Mutating a minibinder against a CBS domain-containing protein

The target is a CBS domain-containing protein from Bacillota.

Target sequence: MPSEAKIKDFMISMSDYPTISINKTLGQAVKIMSNMAKEKGYRWVIVLDESGRLAGFLTMRNVFECINDLIPELSDWMAIYTKAQLIKHTTLDQCIHPLVNISVQESDHPVKAADMILKHRVTILPVLNEHSEVVGIIRPVDIMQFIDKLFND

Starting binder sequence: SISEDYEAKRRALWDQVRAAGELTDELLQAYLAAHAEWRRKLREAGLDRYGYENGYYSGKNSYWDDQ

Every effect reported here comes from a computer's assessment of a predicted structure, so neither structures nor outcomes are measured.

The first variant changes the binder's tyrosine 63 to aspartate and aspartate 65 to glutamate. In this loop, Tyr63 rests against the target's Val100 and Val122, while Asp65 grazes its Trp44, Arg61 and Thr123. As a result of these mutations, predicted affinity is neither gained nor lost. Asp63 finds no lasting partner, but the longer Glu65 reaches the target's Trp44 and Thr59, possibly offsetting the loss. The starting design stays.

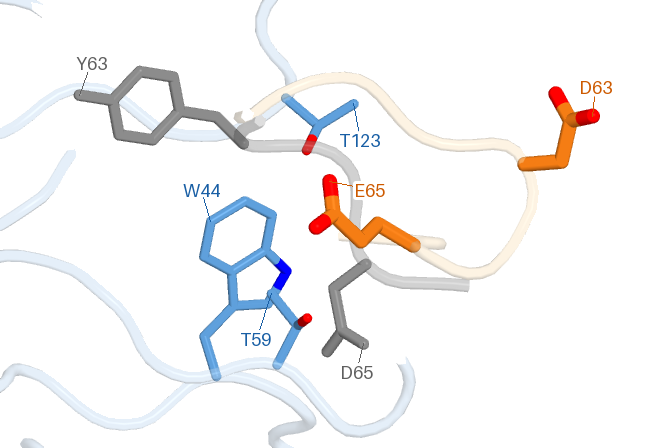
Tyrosine 63 to aspartate and aspartate 65 to glutamate near Trp44, Thr59 and Thr123, with old side chains overlaid in gray, new ones in orange and target residues in blue. Each close-up shows one of several predicted models, with close polar atoms joined by dashes; the text follows the consensus of the predictions, so the two can differ.

Next come histidine 35 to tryptophan and aspartate 66 to serine. His35, in the binder's second helix, touches the target's Leu70 and Gln94, and Asp66 forms a salt bridge with its Arg61. The pair is expected to lower affinity for the target. The complex cannot be modelled reliably, so crowding by tryptophan and the missing charge are both only suspects.

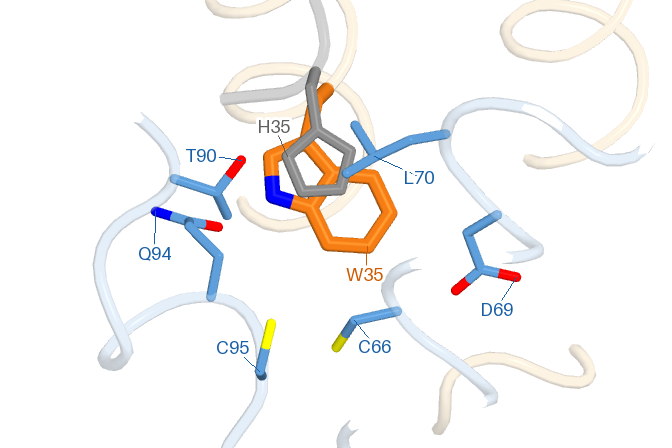
Histidine 35 to tryptophan, with the target's Cys66, Asp69, Leu70 and Gln94.

Another variant takes arginine 10 to valine and tryptophan 64 to tyrosine. From the first helix, Arg10 hydrogen bonds to the backbone of the target's Asp69 and touches Pro72, while the loop residue Trp64 lies against the target's Arg121. Basically, these mutations push predicted binding upward. Val10 meets the target's Ile71, a natural hydrophobic partner, and Tyr64 makes a backbone hydrogen bond to its Arg61, although the binder's Asp66 loses its salt bridge. Either mutation could be responsible, and both are carried forward.

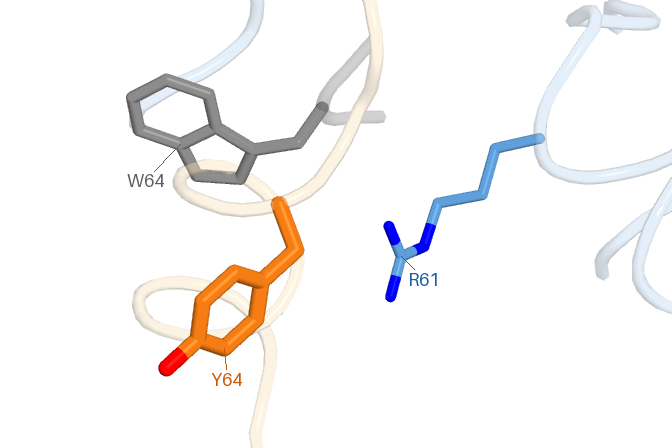
Tryptophan 64 to tyrosine, old and new overlaid, beside the target's Arg61.

Leucine 32 to phenylalanine is paired with serine 62 to glutamate. Leu32, in the second helix, nestles against the target's Leu86 and His89, and Ser62 skims its Arg121 and Val122. In the prediction, this binder falls far short of the best design so far. No trustworthy arrangement emerges. The ring may be too bulky for the leucine's place, but the glutamate could also be at fault.

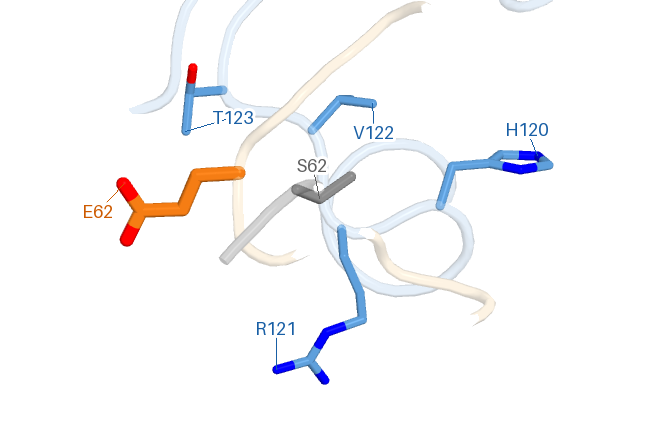
Serine 62 to glutamate near the target's His120, Arg121, Val122 and Thr123.

Now tryptophan 14 goes to phenylalanine and tyrosine 63 to lysine. Trp14, in the first helix, covers the target's Pro72, Met78, Ala79 and Thr82, while Tyr63 by this point has no stable contact. For this binder, the two mutations help predicted binding. Phe14 touches the same residues and Lys63 remains unengaged, but the binder shifts, bringing its Arg43 to the backbone of the target's Asp93 and its Tyr50 onto the target's His97. The smaller ring may allow a better seating, though its effect is not isolated. Both mutations are kept.

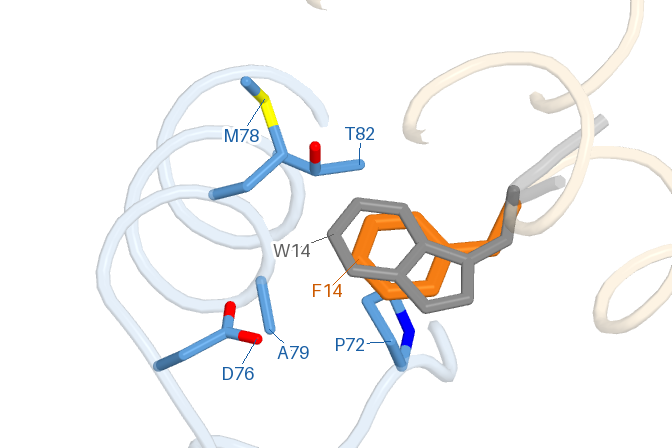
Tryptophan 14 to phenylalanine among the target's Pro72, Met78, Ala79 and Thr82.

Tyrosine 31 to leucine is tried alone. This second-helix tyrosine hydrogen bonds to the backbone of the target's Ile71 and touches Ile71, Pro72, Thr82 and Leu86. The model points to improved binding to the target. Leu31 only brushes Thr82 and Leu86, so its own contacts do not explain the gain. The binder's Arg18 does acquire a hydrogen bond to the target's Ser75, suggesting that removing the ring lets the helices settle differently. Leu31 joins the best design so far.

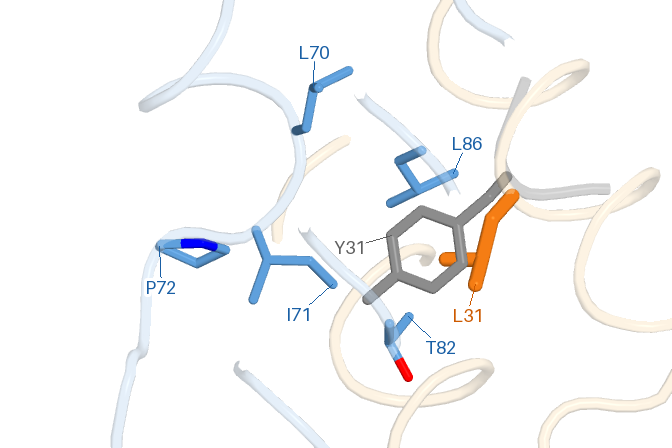
Tyrosine 31 to leucine, with the target's Ile71, Pro72, Thr82 and Leu86.

Two loop positions follow, with glutamate 22 to lysine and asparagine 54 to aspartate. Glu22 is in glancing contact with the target's Met78, and Asn54 hydrogen bonds to its Asn62. With these mutations, computed affinity neither rises nor falls. Lys22 stays peripheral, and Asp54 forms a salt bridge with the target's Arg61 in place of the hydrogen bond, apparently an even trade. Neither is kept.

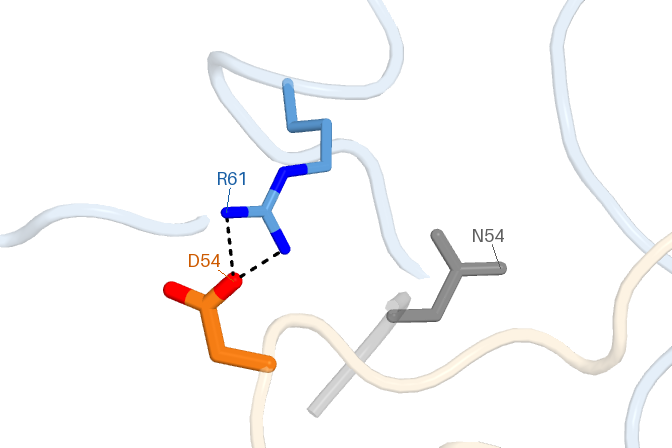
Asparagine 54 to aspartate, old and new overlaid, next to the target's Arg61.

The next mutation is tyrosine 6 to alanine, at a first-helix residue that hydrogen bonds to the backbone of the target's Asp69. It is expected to lower affinity sharply. Alanine has neither the reach nor the hydroxyl for that bond, and the binder shifts. Its Phe14 leaves the target's Met78, and its Arg18 loses the target's Ser75 and Asp76. Tyr6 probably holds the whole helix in position.

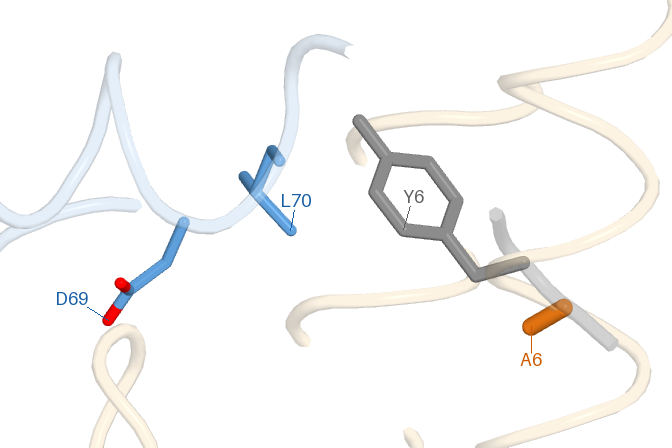
Tyrosine 6 to alanine beside the target's Asp69 and Leu70.

Histidine 35 to phenylalanine revisits the binder residue lying against the target's Leu70 and Gln94. In essence, it moves predicted binding nowhere. Phe35 keeps those neighbors and adds the target's Cys66, Asp69 and Thr90, while the binder's Asp48 slips off the target's Pro98. The site seems to accept either single ring without rewarding the extra contact, and His35 stays.

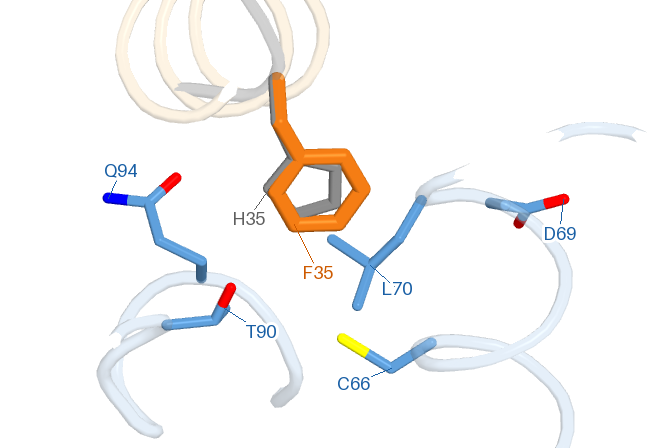
Histidine 35 to phenylalanine among the target's Cys66, Asp69, Leu70, Thr90 and Gln94.

Leucine 28 to valine alters a second-helix residue that sits against the target's Gln85, Leu86 and His89. The variant is predicted to underperform the best design so far by a wide margin. Val28 loses Gln85 and hardly reaches the others. Valine is hydrophobic too, but it is shorter and branches close to the backbone, so it likely leaves a gap.

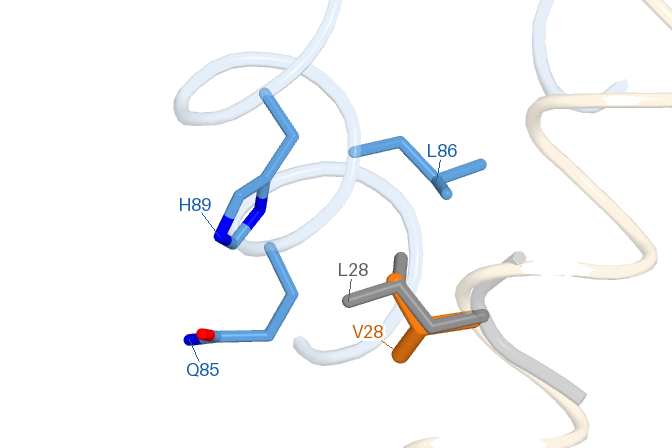
Leucine 28 to valine opposite the target's Gln85, Leu86 and His89.

In the binder's third helix, tyrosine 50 goes to tryptophan and glutamate 53 to phenylalanine. Tyr50 leans on the target's His97, and Glu53 forms a salt bridge with its Arg61. For this binder, the pair is computed to be binding-neutral. Trp50 now meets the target's Glu65 and Phe53 its Phe57, so new packing may make up for the lost interactions. The best design so far is unchanged.

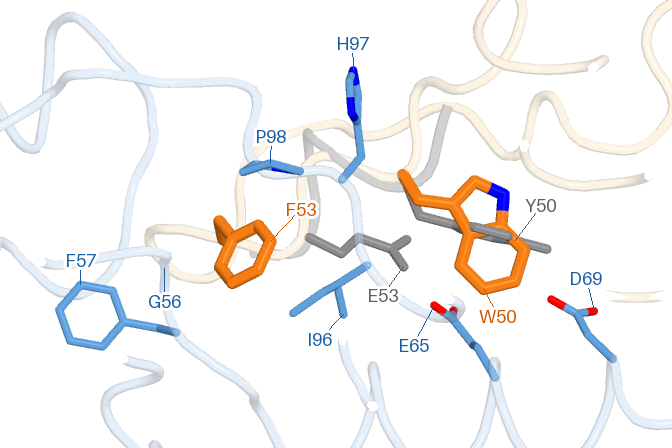
Glutamate 53 to phenylalanine and tyrosine 50 to tryptophan, old and new overlaid, near the target's Phe57, Glu65 and His97.

Aspartate 48 to arginine comes with tyrosine 56 to glycine, both in loops. Asp48 hydrogen bonds to the target's His97 and touches Pro98, while Tyr56 spreads over its Phe57, Leu99, Val100, Ile102 and Val122. The model reports essentially unaltered binding. Neither replacement holds a contact, and the binder shifts. The contacts do not explain this tolerance, though it suggests these loops matter less than they appear to. The variant is set aside.

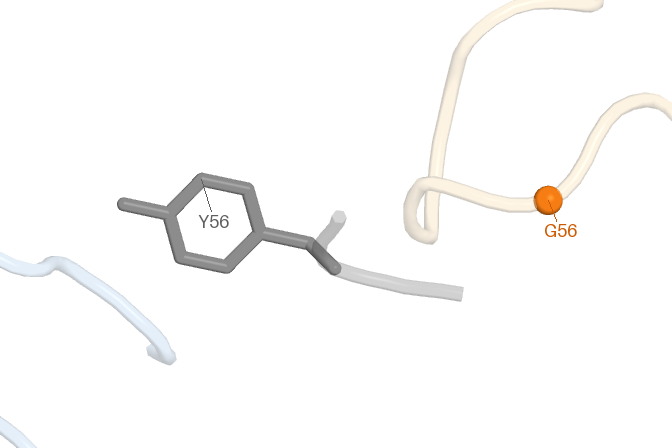
Tyrosine 56 to glycine, old and new overlaid, with no target residue near enough to draw.

The following variant changes leucine 32 to lysine and tyrosine 64 to glutamine. Leu32 contacts the target's Leu86 and His89, while Tyr64 now just grazes its Arg61. As a result of these mutations, predicted affinity is lost. Lys32 touches His89 and hydrogen bonds to its backbone but gives up Leu86, Gln64 makes only faint contacts, and the binder moves. Losing the leucine-to-leucine contact is a plausible cause, though the mutations are not separated.

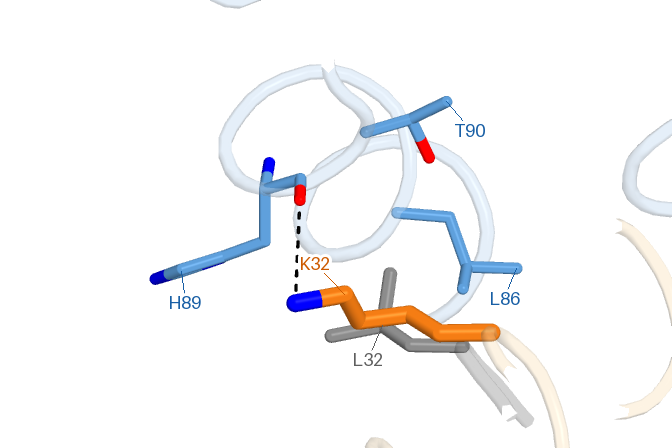
Leucine 32 to lysine by the target's Leu86, His89 and Thr90.

Glycine 21 to isoleucine is combined with tyrosine 56 to tryptophan. Gly21, in the loop after the first helix, is just within reach of the target's Met78, and Tyr56 covers the hydrophobic patch around its Phe57 and Val100. These mutations are expected to reduce affinity greatly. The model cannot place the binder with confidence. The turn may need glycine's flexibility, or tryptophan may not fit the patch.

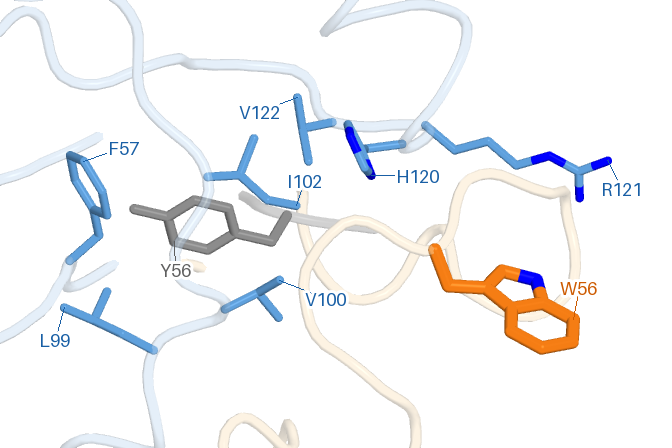
Tyrosine 56 to tryptophan, laid onto the earlier pose, among the target's Phe57, Leu99, Val100, Ile102 and Val122.

Glycine 21 to leucine then accompanies leucine 32 to valine, altering the binder's turn near the target's Met78 and its contact with Leu86 and His89. Together they push predicted binding steeply downward. With no dependable structure to inspect, a strained turn and a side chain too short at position 32 are both possible.

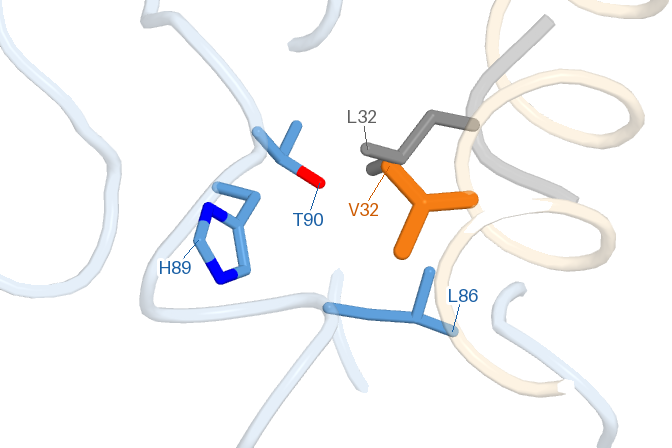
Leucine 32 to valine near the target's Leu86, His89 and Thr90.

Leucine 28 to threonine returns to the binder residue facing the target's Gln85, Leu86 and His89. This binder is predicted to underperform the best design so far. Like valine, Thr28 makes only slight contact with Leu86 and His89. Since the more polar threonine costs less than valine does, the shared problem is probably reach and shape more than polarity.

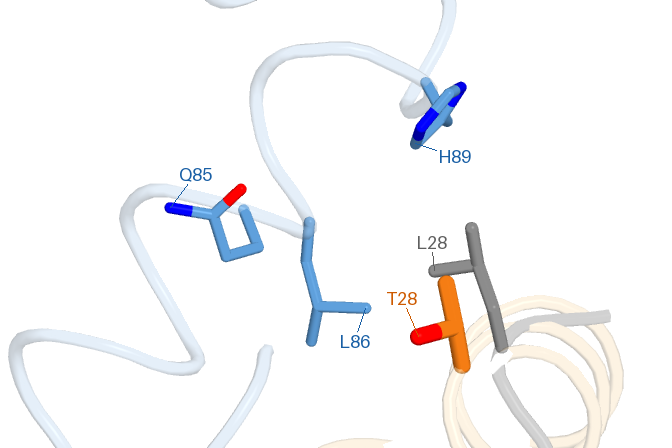
Leucine 28 to threonine facing the target's Gln85, Leu86 and His89.

Leucine 32 to glutamine changes only the binder's other leucine against the target's Leu86 and His89. Here the mutation severely hinders predicted binding. Gln32 hydrogen bonds to the backbone of His89 but loses the packing, and as the binder shifts, its Arg18 and Arg43 lose their hydrogen bonds to the target. A polar bond seems a poor substitute for a well-fitted hydrophobic side chain at this spot.

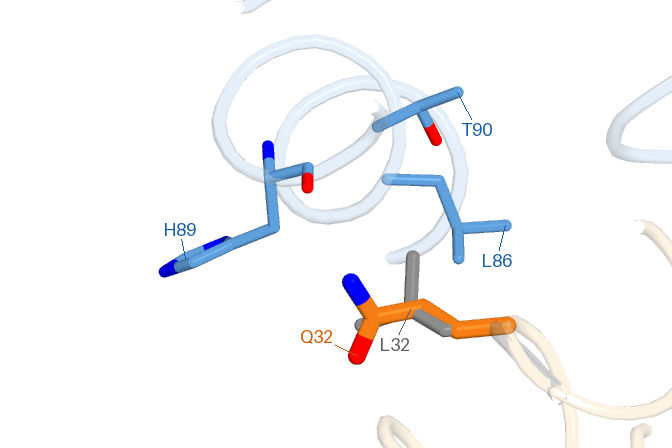
Leucine 32 to glutamine alongside the target's Leu86, His89 and Thr90.

Leucine 28 to tryptophan is tested with glutamate 53 to aspartate. Leu28 fills the space by the target's Gln85, Leu86 and His89, and Glu53 pairs with its Arg61. The prediction is badly impaired binding, with no reliable placement of the binder. Since Glu53 was replaced earlier without net cost, an oversized tryptophan is the likelier cause, though that remains an inference.

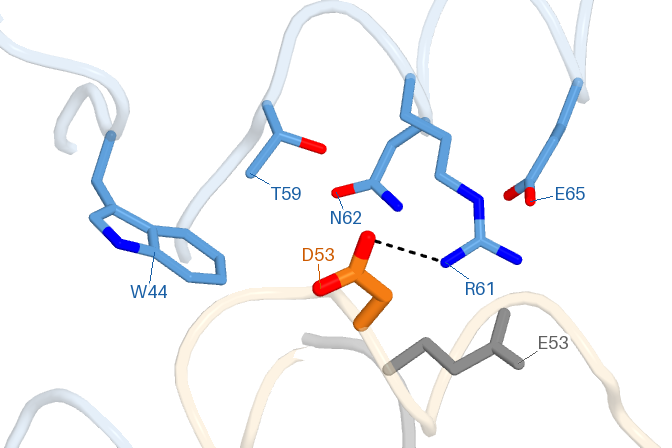
Glutamate 53 to aspartate near the target's Thr59, Arg61, Asn62 and Glu65.

Phenylalanine 14 to tyrosine is paired with glycine 21 to leucine. Phe14 lies on the target's Met78, Ala79 and Thr82, and Gly21 sits at the edge of Met78. As a result of these mutations, much of the predicted affinity is lost, and the complex is again too uncertain to interpret. Burying a hydroxyl could be costly, but every variant replacing Gly21 fares this way, which casts suspicion on the turn without isolating it.

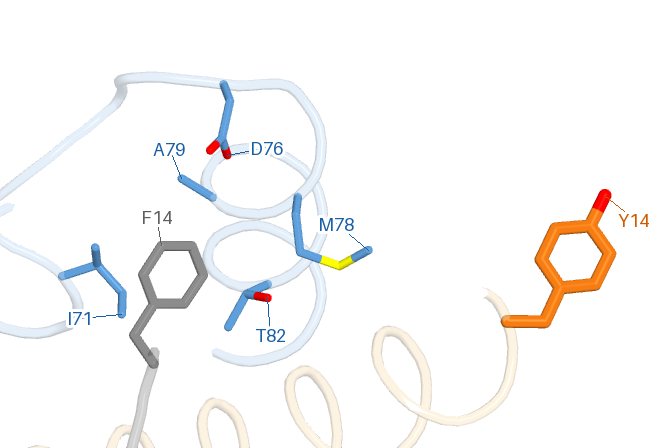
Phenylalanine 14 to tyrosine, laid onto the earlier pose, with the target's Met78, Ala79 and Thr82.

The best design overall carries arginine 10 to valine, tryptophan 14 to phenylalanine, tyrosine 31 to leucine, tyrosine 63 to lysine and tryptophan 64 to tyrosine. It is predicted to bind far better than the starting design, and its interface is modelled with confidence.

Final binder sequence: SISEDYEAKVRALFDQVRAAGELTDELLQALLAAHAEWRRKLREAGLDRYGYENGYYSGKNSKYDDQ

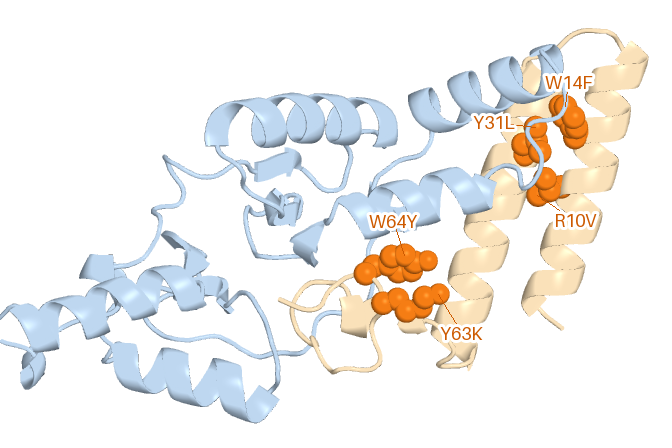
The final complex, with the target in pale blue, the binder in pale orange and the side chains that differ from the start as orange spheres.

The predictions favor a binder anchored by its first two helices. The clearest needs are Tyr6, hydrogen bonding to the backbone of the target's Asp69, and leucines at 28 and 32 against the target's Leu86 and His89. Around these, they favor moderately sized hydrophobic side chains: leucine at 31 and, with less certain individual credit, valine at 10 by the target's Ile71 and phenylalanine at 14 over its Met78, Ala79 and Thr82. Position 35 takes histidine or phenylalanine. The binder's Arg18 and Arg43 supply hydrogen bonds that vanish in several weaker variants, while the stretch from 48 onward tolerates many changes.

The predictions argue against trimming Tyr6, shortening Leu28 or making Leu32 polar. Large rings at 28 or 32, tryptophan at 35 or 56, and replacements for Gly21 are also best avoided, although those were tested only alongside other mutations.